The starting design is a nanobody (VHH) of 116 residues, modelled against a cyanophage baseplate Pam3 plug gp18 domain-containing protein from Rhodanobacteraceae. It sits across several target strands and their neighbouring loops, using all three CDRs and part of its framework. All structures and binding changes here are computed predictions, not laboratory measurements.

Target sequence, possibly one domain of the protein: MTQRFYEVPLSARTQRCTVTLLNVSYQLTITWRDAASQWLLDVADATGNALLQGLLLIPGTNLLGQYAHQGIGAGLLVMLDNGTDDTVTFDNLGSTSHLRFVVNA

Starting nanobody: EVQLQASGGGLVQAGGSLRLSCAASRSIRGLYIMGWYRQAPGKQRELVASIFLDGDTYYPDSVKGRFAISRDNAENTVYLQMNSLKPEDTAVYYCNTYDGNGEEFWGQGTQVTVSS

Predicted structure:
């Protein structure tokens, strides 16, 4: 068993994408909230049923940690490139900030 | 760029405990995931514990409840507390980490031998 990383390719805009982890597909919605100056993540299953909502993209936090009972089977975190920003900004999403799944395979 | 030094291995009787230490050459506040692996002769290296920057942890079922990983950011050190050791825990134990660019770094191994 080793850890493997899978990057979700993102850009600095509100967007939706589909990822497949451990043969299960999920829909990710990434939304910029101007009033809060924060990126939010919502996770849904392949049919659009909500699993997790309103997760803040804070670097180094396992976004799925308190939701392990949802059965996704992976960790999810934002990592910042060395020597860059300290937070996930509007402009750095997908460039120097990276949303990555961590799978223990 | 990151140098890791693992220590604390040794010989212990079954049912005993050991604490392994992994000292890093730089602040671990920028190290997003740190982990411990083990490799027994003739087997593949396997993850036994990992810890996120926020302190969240993961353990495979084979060690869950017996092993506890922790991090001390002030000492730039990650620990593995191993309790209720079994002969099948005998292996060389390695620590690793990933930097912000996703590059992987490994420490030298420390031998743990559990006698029956």
């Amino acid at each position: 068993m080793t850890q493997r990383f899978y990057e979700v390719p993102l850009s600095a805009r509100t967007q939706r994408c589909t990822v497949t982890l451990l043969n299960v597909s999920y829909q990710l919605t990434i939304t910029w909230r101007d009033a809060a100056s924060q990126w939010l993540l919502d996770v849904a299953d392949a049919t659009g049923n909500a699993l997790l909502q309103g997760l803040l993209l804070i670097p180094g936090t396992n976004l799925l940690g308190q939701y392990a009972h949802q059965g996704i089977g992976a960790g999810l975190l934002v990592m910042l490139d060395n020597g860059t920003d300290d937070t996930v900004t509007f402009d750095n999403l997908g460039s120097t900030s990276h949303l990555r799944f961590v799978v223990n395979a | 760029e990151v140098q890791l030094q693992a220590s604390g291995g040794g010989l212990v009787q079954a049912g005993g405990s050991l604490r392994l230490s992994c000292a890093a050459s730089r602040s671990i506040r920028g190290l997003y995931i740190m982990g411990w692996y083990r490799q027994a002769p003739g087997k593949q290296r396997e993850l036994v514990a990992s810890i996120f920057l926020d302190g969240d942890t993961y353990y495979p079922d084979s060690v869950k409840g017996r092993f506890a990983i922790s991090r001390d950011n002030a000492e730039n050190t990650v620990y593995l507390q191993m309790n209720s050791l079994k002969p099948e825990d005998t292996a060389v134990y390695y620590c690793n980490t990933y930097d912000g660019n996703g590059e992987e770094f490994w420490g030298q191994g420390t031998q743990v031998t559990v006698s029956s």

Residues are numbered sequentially along each chain, not by an antibody scheme. In CDR1, Y32 lies against target P59, G60, L77 and M79, while I33 meets target F5, L77 and V102. CDR2 follows the target's G60–N62 loop with F52, L53, D54 and D56. Binder Y37, L47 and S50 gather around target Q3, and CDR3 reaches target F5 and N82. Each candidate is made from the best design so far, called the baseline, and compared with it.

## D99→G

In CDR3, D99 rests against target N82 and hydrogen bonds to it. What happens when glycine removes that side chain?

The predicted effect is positive, and D99→G is carried forward. G99 only grazes target M79 and N82. Binder L47 gains contact with target N104, while Y32 and N101 ease away from target L77 and N82, respectively. The contacts offer no clear explanation, though glycine may let the loop settle more comfortably.

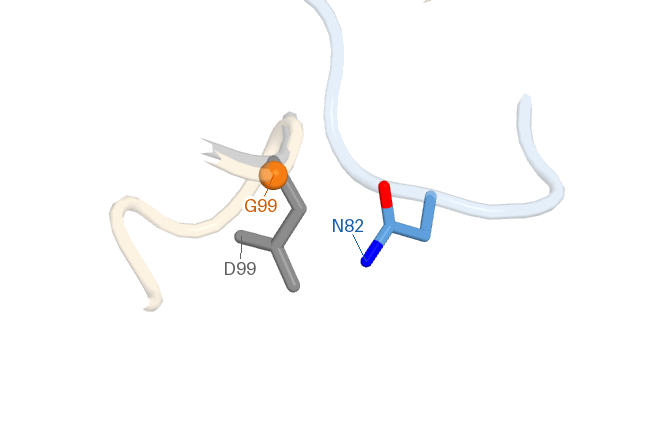
D99→G beside target N82, with the old side chain gray, the new residue orange and the target blue. Throughout, dashed lines are the polar contacts of just the one model drawn; the text counts only contacts that most of the models share.

## Y58→H

Binder Y58 leans on target N104. How does the smaller, more polar ring of histidine compare?

This candidate is predicted to bind worse and is set aside. H58 hardly reaches target N104, although binder L53 gains a backbone hydrogen bond with target G60. These shifts alone do not establish the cause.

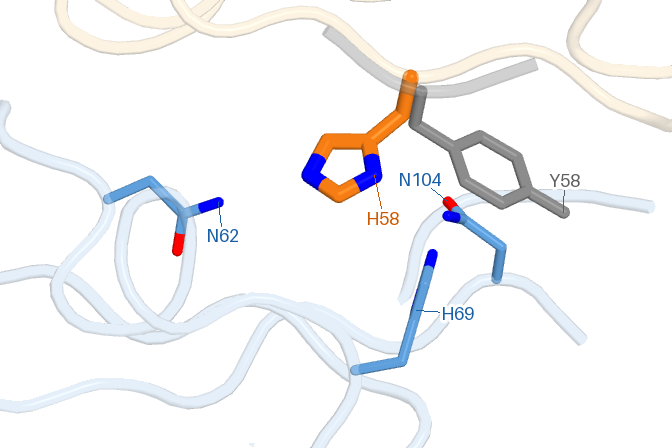
Y58→H with target N62, H69 and N104.

## F52→L

In CDR2, F52 sits against target N62 and L77. What follows if leucine, hydrophobic but not aromatic, takes its place?

The change is expected to reduce affinity greatly and is dropped. L52 touches the same two target residues, so the difference may lie in how closely a flat ring fits this surface compared with a branched chain.

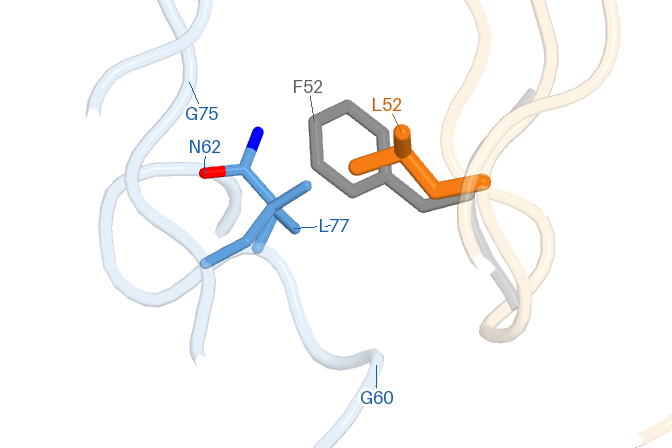
F52→L among target G60, N62, G75 and L77.

## F52→T

How does threonine, small and polar, fare where binder F52 meets target N62 and L77?

The predicted effect is strongly negative, and the baseline stands. No reliable bound arrangement emerges, so there are no new contacts to read. Threonine is plausibly too small to cover the surface under the ring.

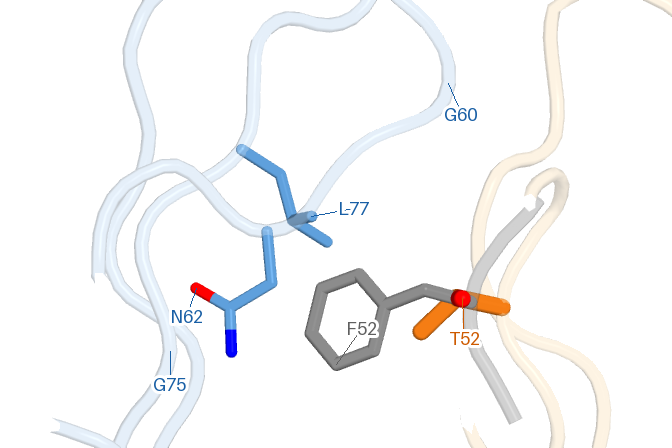
F52→T with target G60, N62, G75 and L77.

## F52→Y

What if the binder's F52 ring, lying on target N62 and L77, acquires a hydroxyl?

The candidate is predicted to bind better, making D99→G/F52→Y the baseline. Y52 keeps both contacts and adds target V102. Binder L53 gains a backbone hydrogen bond with target G60, while Y32 trades its hydrogen bond to target L80 for packing. Tyrosine probably preserves the aromatic fit while extending its reach.

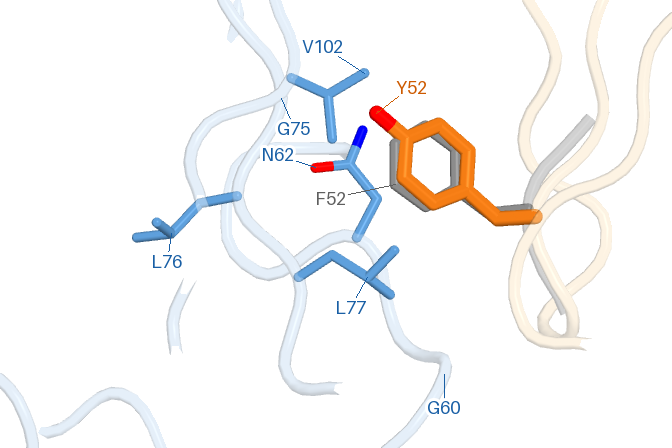
F52→Y near target N62, L77 and V102.

## D54→E

Binder D54 touches target T61 and hydrogen bonds to the backbone at target G60 and N62. Does a longer acidic side chain make a difference?

Predicted binding is about the same, so D54 stays. E54 keeps the backbone bond with target G60 and lies against G60 and T61, but lacks the bond to N62. That bond appears dispensable, at least when the negative charge remains.

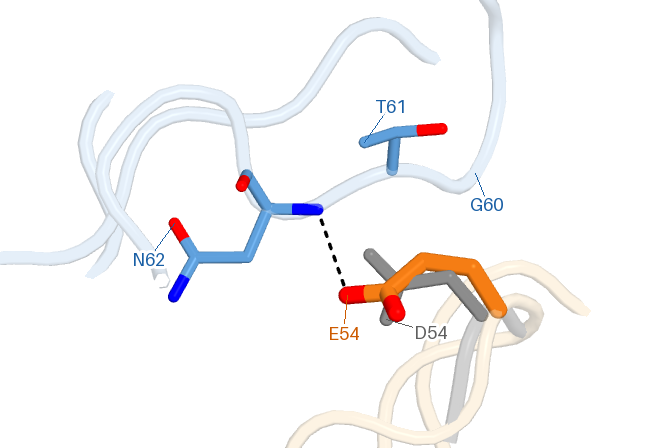
D54→E along target G60, T61 and N62.

## Y98→R

In CDR3, Y98 rests on target F5. What does exchanging its ring for a positively charged arginine do?

Expected affinity hardly moves, and the change is not adopted. R98 still meets target F5, although binder Y37 loses its hydrogen bond to target Q3. Arginine's long chain and flat end may stand in for the ring.

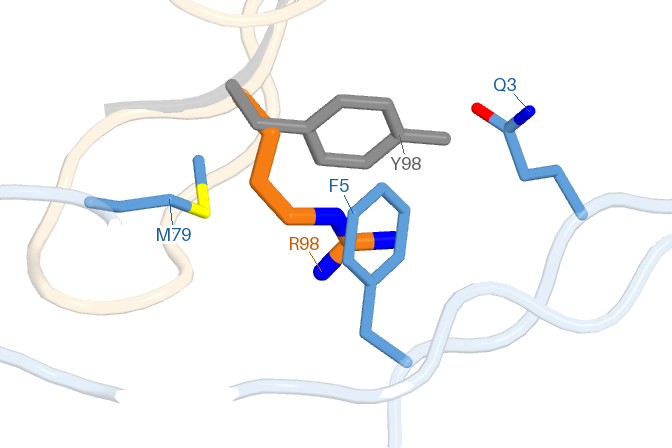
Y98→R with target Q3, F5 and M79.

## Y32→S

Binder Y32 now spans target P59, G60, L77, M79 and L80. How does serine, a hydroxyl without the ring, behave here?

It is predicted to bind worse, so Y32 remains. S32 only brushes target G60, L77, V78 and M79, which suggests that it leaves a largely nonpolar patch uncovered.

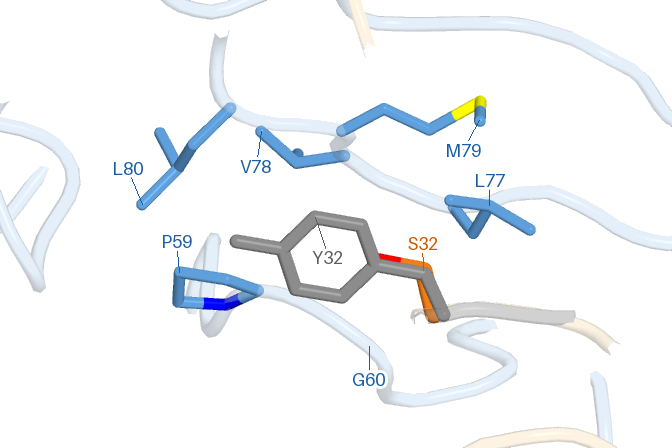
Y32→S facing target P59, G60 and L77 through L80.

## D54→H

Binder D54 lies along target G60, T61 and N62. What comes of replacing its carboxylate with a mostly neutral histidine ring?

The predicted effect is negative, and the baseline holds. H54 keeps the backbone bond with target G60 and adds a bond to the backbone of target P59. Nearby, binder D56 swaps its original bond with target N62 for bonds to T61 and the N62 backbone. The lost charge or this rearrangement may outweigh the additions.

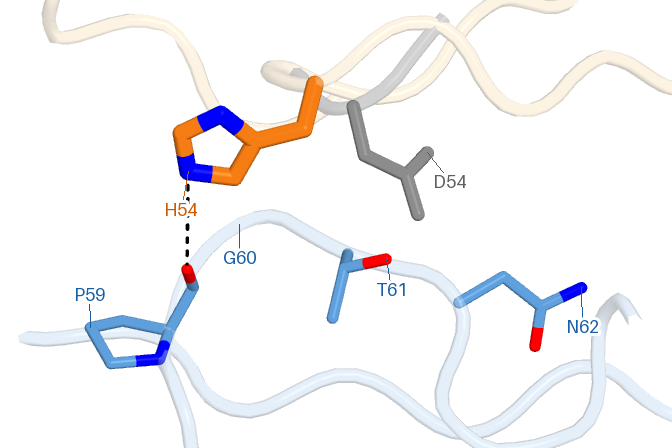
D54→H beside target P59 through N62.

## R26→K

In CDR1, R26 makes only glancing contact with target N82. Does it matter if lysine supplies the positive charge instead?

The predicted effect is neutral, and R26 is retained. K26 has no persistent contact with the target, consistent with a position at the margin of the interface.

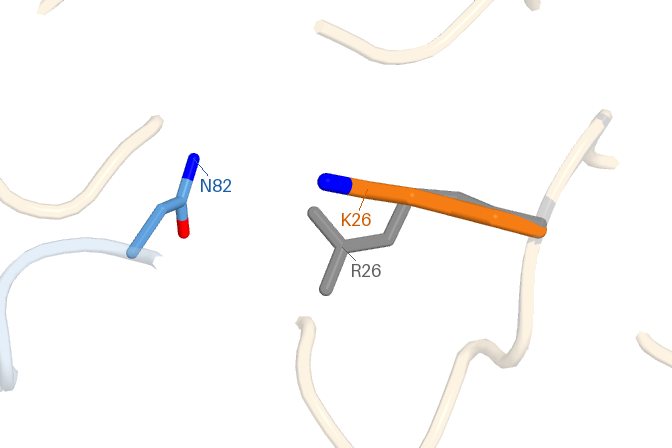
R26→K shown with target N82.

## Y52→R

Binder Y52 covers target N62, L77 and V102. What is the effect of arginine at this position?

Affinity is expected to fall sharply, so tyrosine stays. The complex cannot be modelled with confidence, leaving the contacts unknown. A flexible, charged side chain probably suits the nonpolar surface of target L77 and V102 poorly.

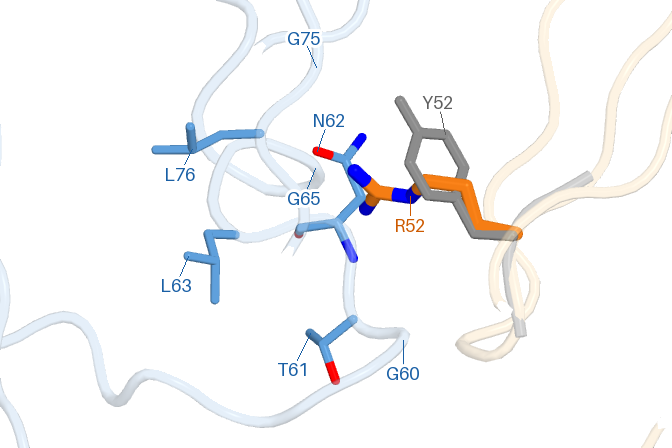
Y52→R laid onto the baseline's pose, near target G60 through L63, G65, G75 and L76.

## G100→L

In the baseline, binder G100 hydrogen bonds through its backbone to target R100. What happens when it gains a leucine side chain?

The candidate is predicted to bind far worse and is discarded. L100 keeps that bond and adds contacts with target D81 and N82, while binder R29 forms a salt bridge with target D86. However, binder L53 and D54 both lose their backbone bonds with target G60. The extra bulk may shift the nanobody at the expense of CDR2.

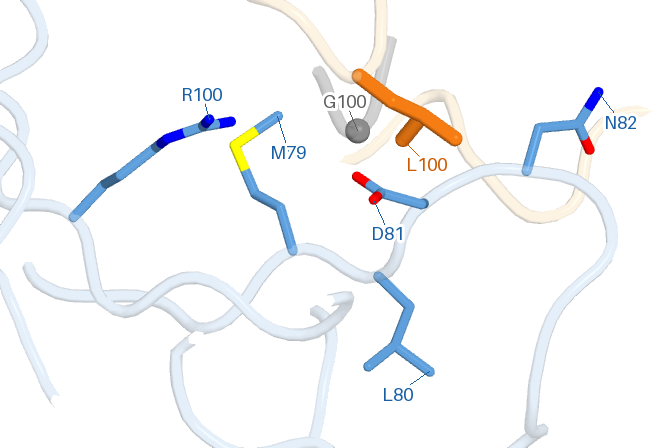
G100→L with target M79 through N82 and R100.

## L53→E

Binder L53 lies against target G60, and their backbones share a hydrogen bond. How does glutamate compare?

A large negative effect is predicted, and L53 is kept. The nanobody's placement is too uncertain to assign contacts. One possibility is that a carboxylate pressed against this loop gives up water without finding a partner.

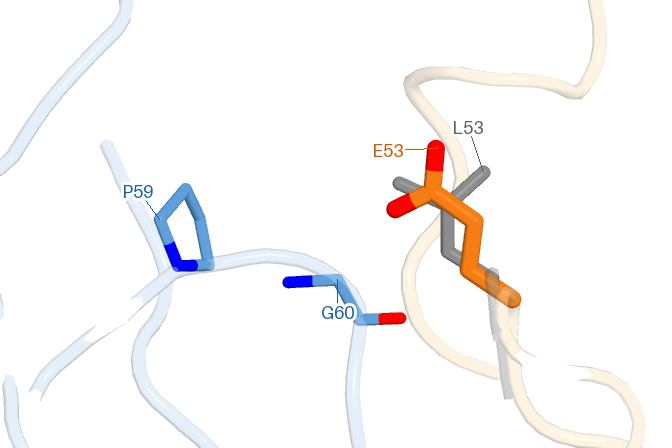
L53→E next to target P59 and G60.

## Y32→L

Binder Y32 reaches from target P59 and G60 to L77, M79 and L80. What does a nonpolar leucine do across this patch?

The change is expected to reduce affinity substantially and is not kept. L32 holds on to target G60 and M79 alone. Hydrophobicity seems insufficient without the length and breadth of tyrosine.

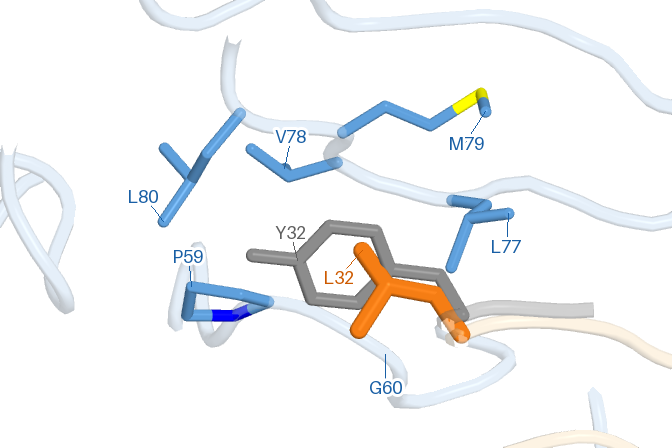
Y32→L with target P59, G60 and L77 through L80.

## Y58→A

Binder Y58 now touches target M1 as well as N104. What results from trimming it to alanine?

Predicted binding is essentially unchanged, and so is the baseline. A58 only skims target N104, so the ring's packing appears to contribute little. The earlier histidine result may therefore reflect something particular to histidine, such as its polarity.

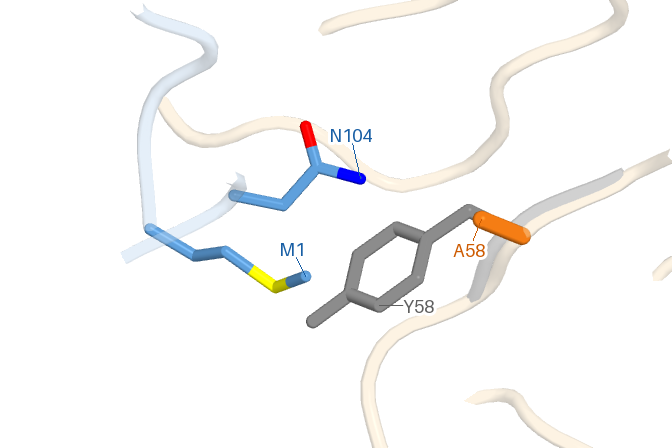
Y58→A with target M1 and N104.

## Y32→V

How does compact, branched valine fare where binder Y32 covers target P59, G60, L77, M79 and L80?

This candidate is predicted to bind much worse, and Y32 again stays. V32 meets only target G60 and M79, while binder Y52 and D56 lose packing with target V102 and N62, respectively. Reduced coverage fits all the replacements here, but does not explain why serine costs less than leucine or valine.

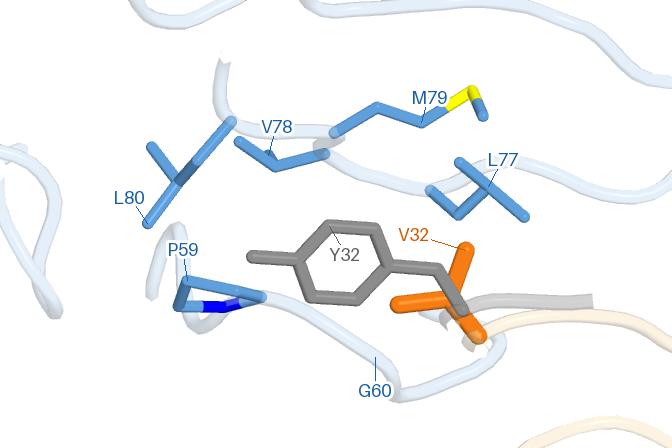
Y32→V opposite target P59, G60 and L77 through L80.

## G30→R

In CDR1, G30 has no lasting contact with the target. What does a long, positive arginine bring?

Expected affinity stays about level, so the change is left out. R30 forms a salt bridge with target D86 and a hydrogen bond to the backbone of target D85. At the edge of an interface, such bonds may only repay the cost of shedding water and immobilising a flexible side chain.

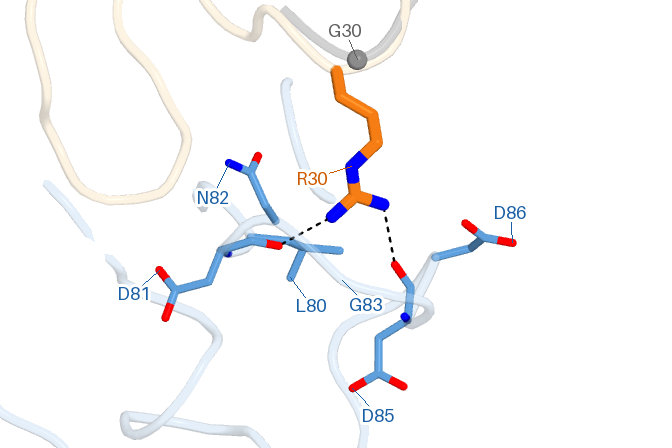
G30→R near target L80 through G83, D85 and D86.

## D54→L

What happens when binder D54, set against target G60, T61 and N62, becomes the similarly shaped but nonpolar leucine?

The change is expected to reduce affinity and is set aside. L54 keeps the backbone bond with target G60 and touches G60 and T61, but the bonds from binder positions 54 and 56 to target N62 disappear. Binder I33 and Y52 also lose some packing. Together with glutamate and histidine, this suggests a preference for an acidic residue.

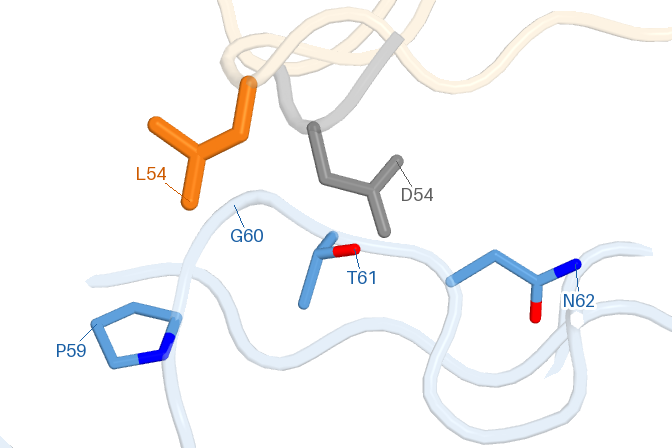
D54→L along target P59 through N62.

## G102→S

In CDR3, G102 is just within reach of target R100. What does adding serine's small polar side chain do?

The predicted effect is negative, and glycine stays. S102 hydrogen bonds to target R100, but binder L53 and D54 lose their backbone bonds with target G60. As with G100→L, a local gain in CDR3 may pull CDR2 out of position.

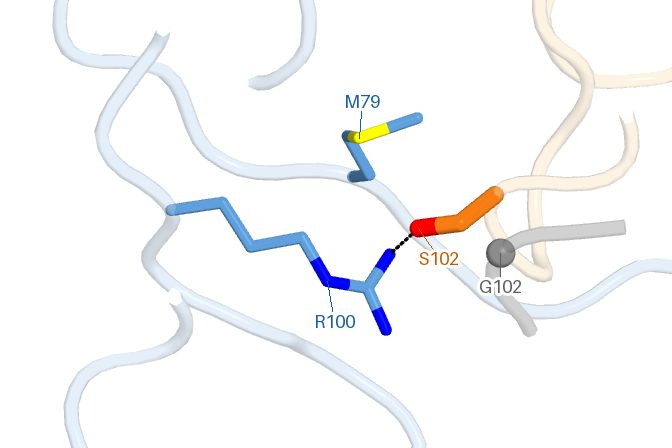
G102→S with target M79 and R100.

## The resulting design

The best design overall is D99→G/F52→Y, which is predicted to bind far better than the start and has a confidently modelled interface.

Final nanobody: EVQLQASGGGLVQAGGSLRLSCAASRSIRGLYIMGWYRQAPGKQRELVASIYLDGDTYYPDSVKGRFAISRDNAENTVYLQMNSLKPEDTAVYYCNTYGGNGEEFWGQGTQVTVSS

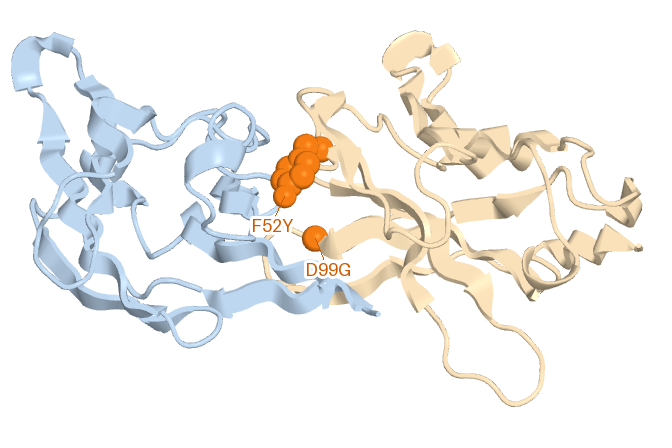
The whole final complex, with the target pale blue, the binder pale orange and the changes D99→G/F52→Y marked by orange spheres.

The predictions favor an interface carried by tyrosines at binder positions 32 and 52. Y32 spans the target from P59 and G60 to L77, M79 and L80, while Y52 covers target N62, L77 and V102. Alongside them, CDR2 does best with leucine at 53, an acidic residue at 54 and its backbone bonds to target G60 intact. In CDR3, glycine is favored over the alternatives tried at 99, 100 and 102.

There is more freedom elsewhere, since binder K26, R30, A58 and R98 each leave predicted affinity about the same, although H58 lowers it. The predictions argue against non-aromatic replacements at 32 or 52, a negative charge at 53, loss of the acid at 54, and CDR3 side chains that win a local contact while loosening CDR2's hold on the target's G60 loop.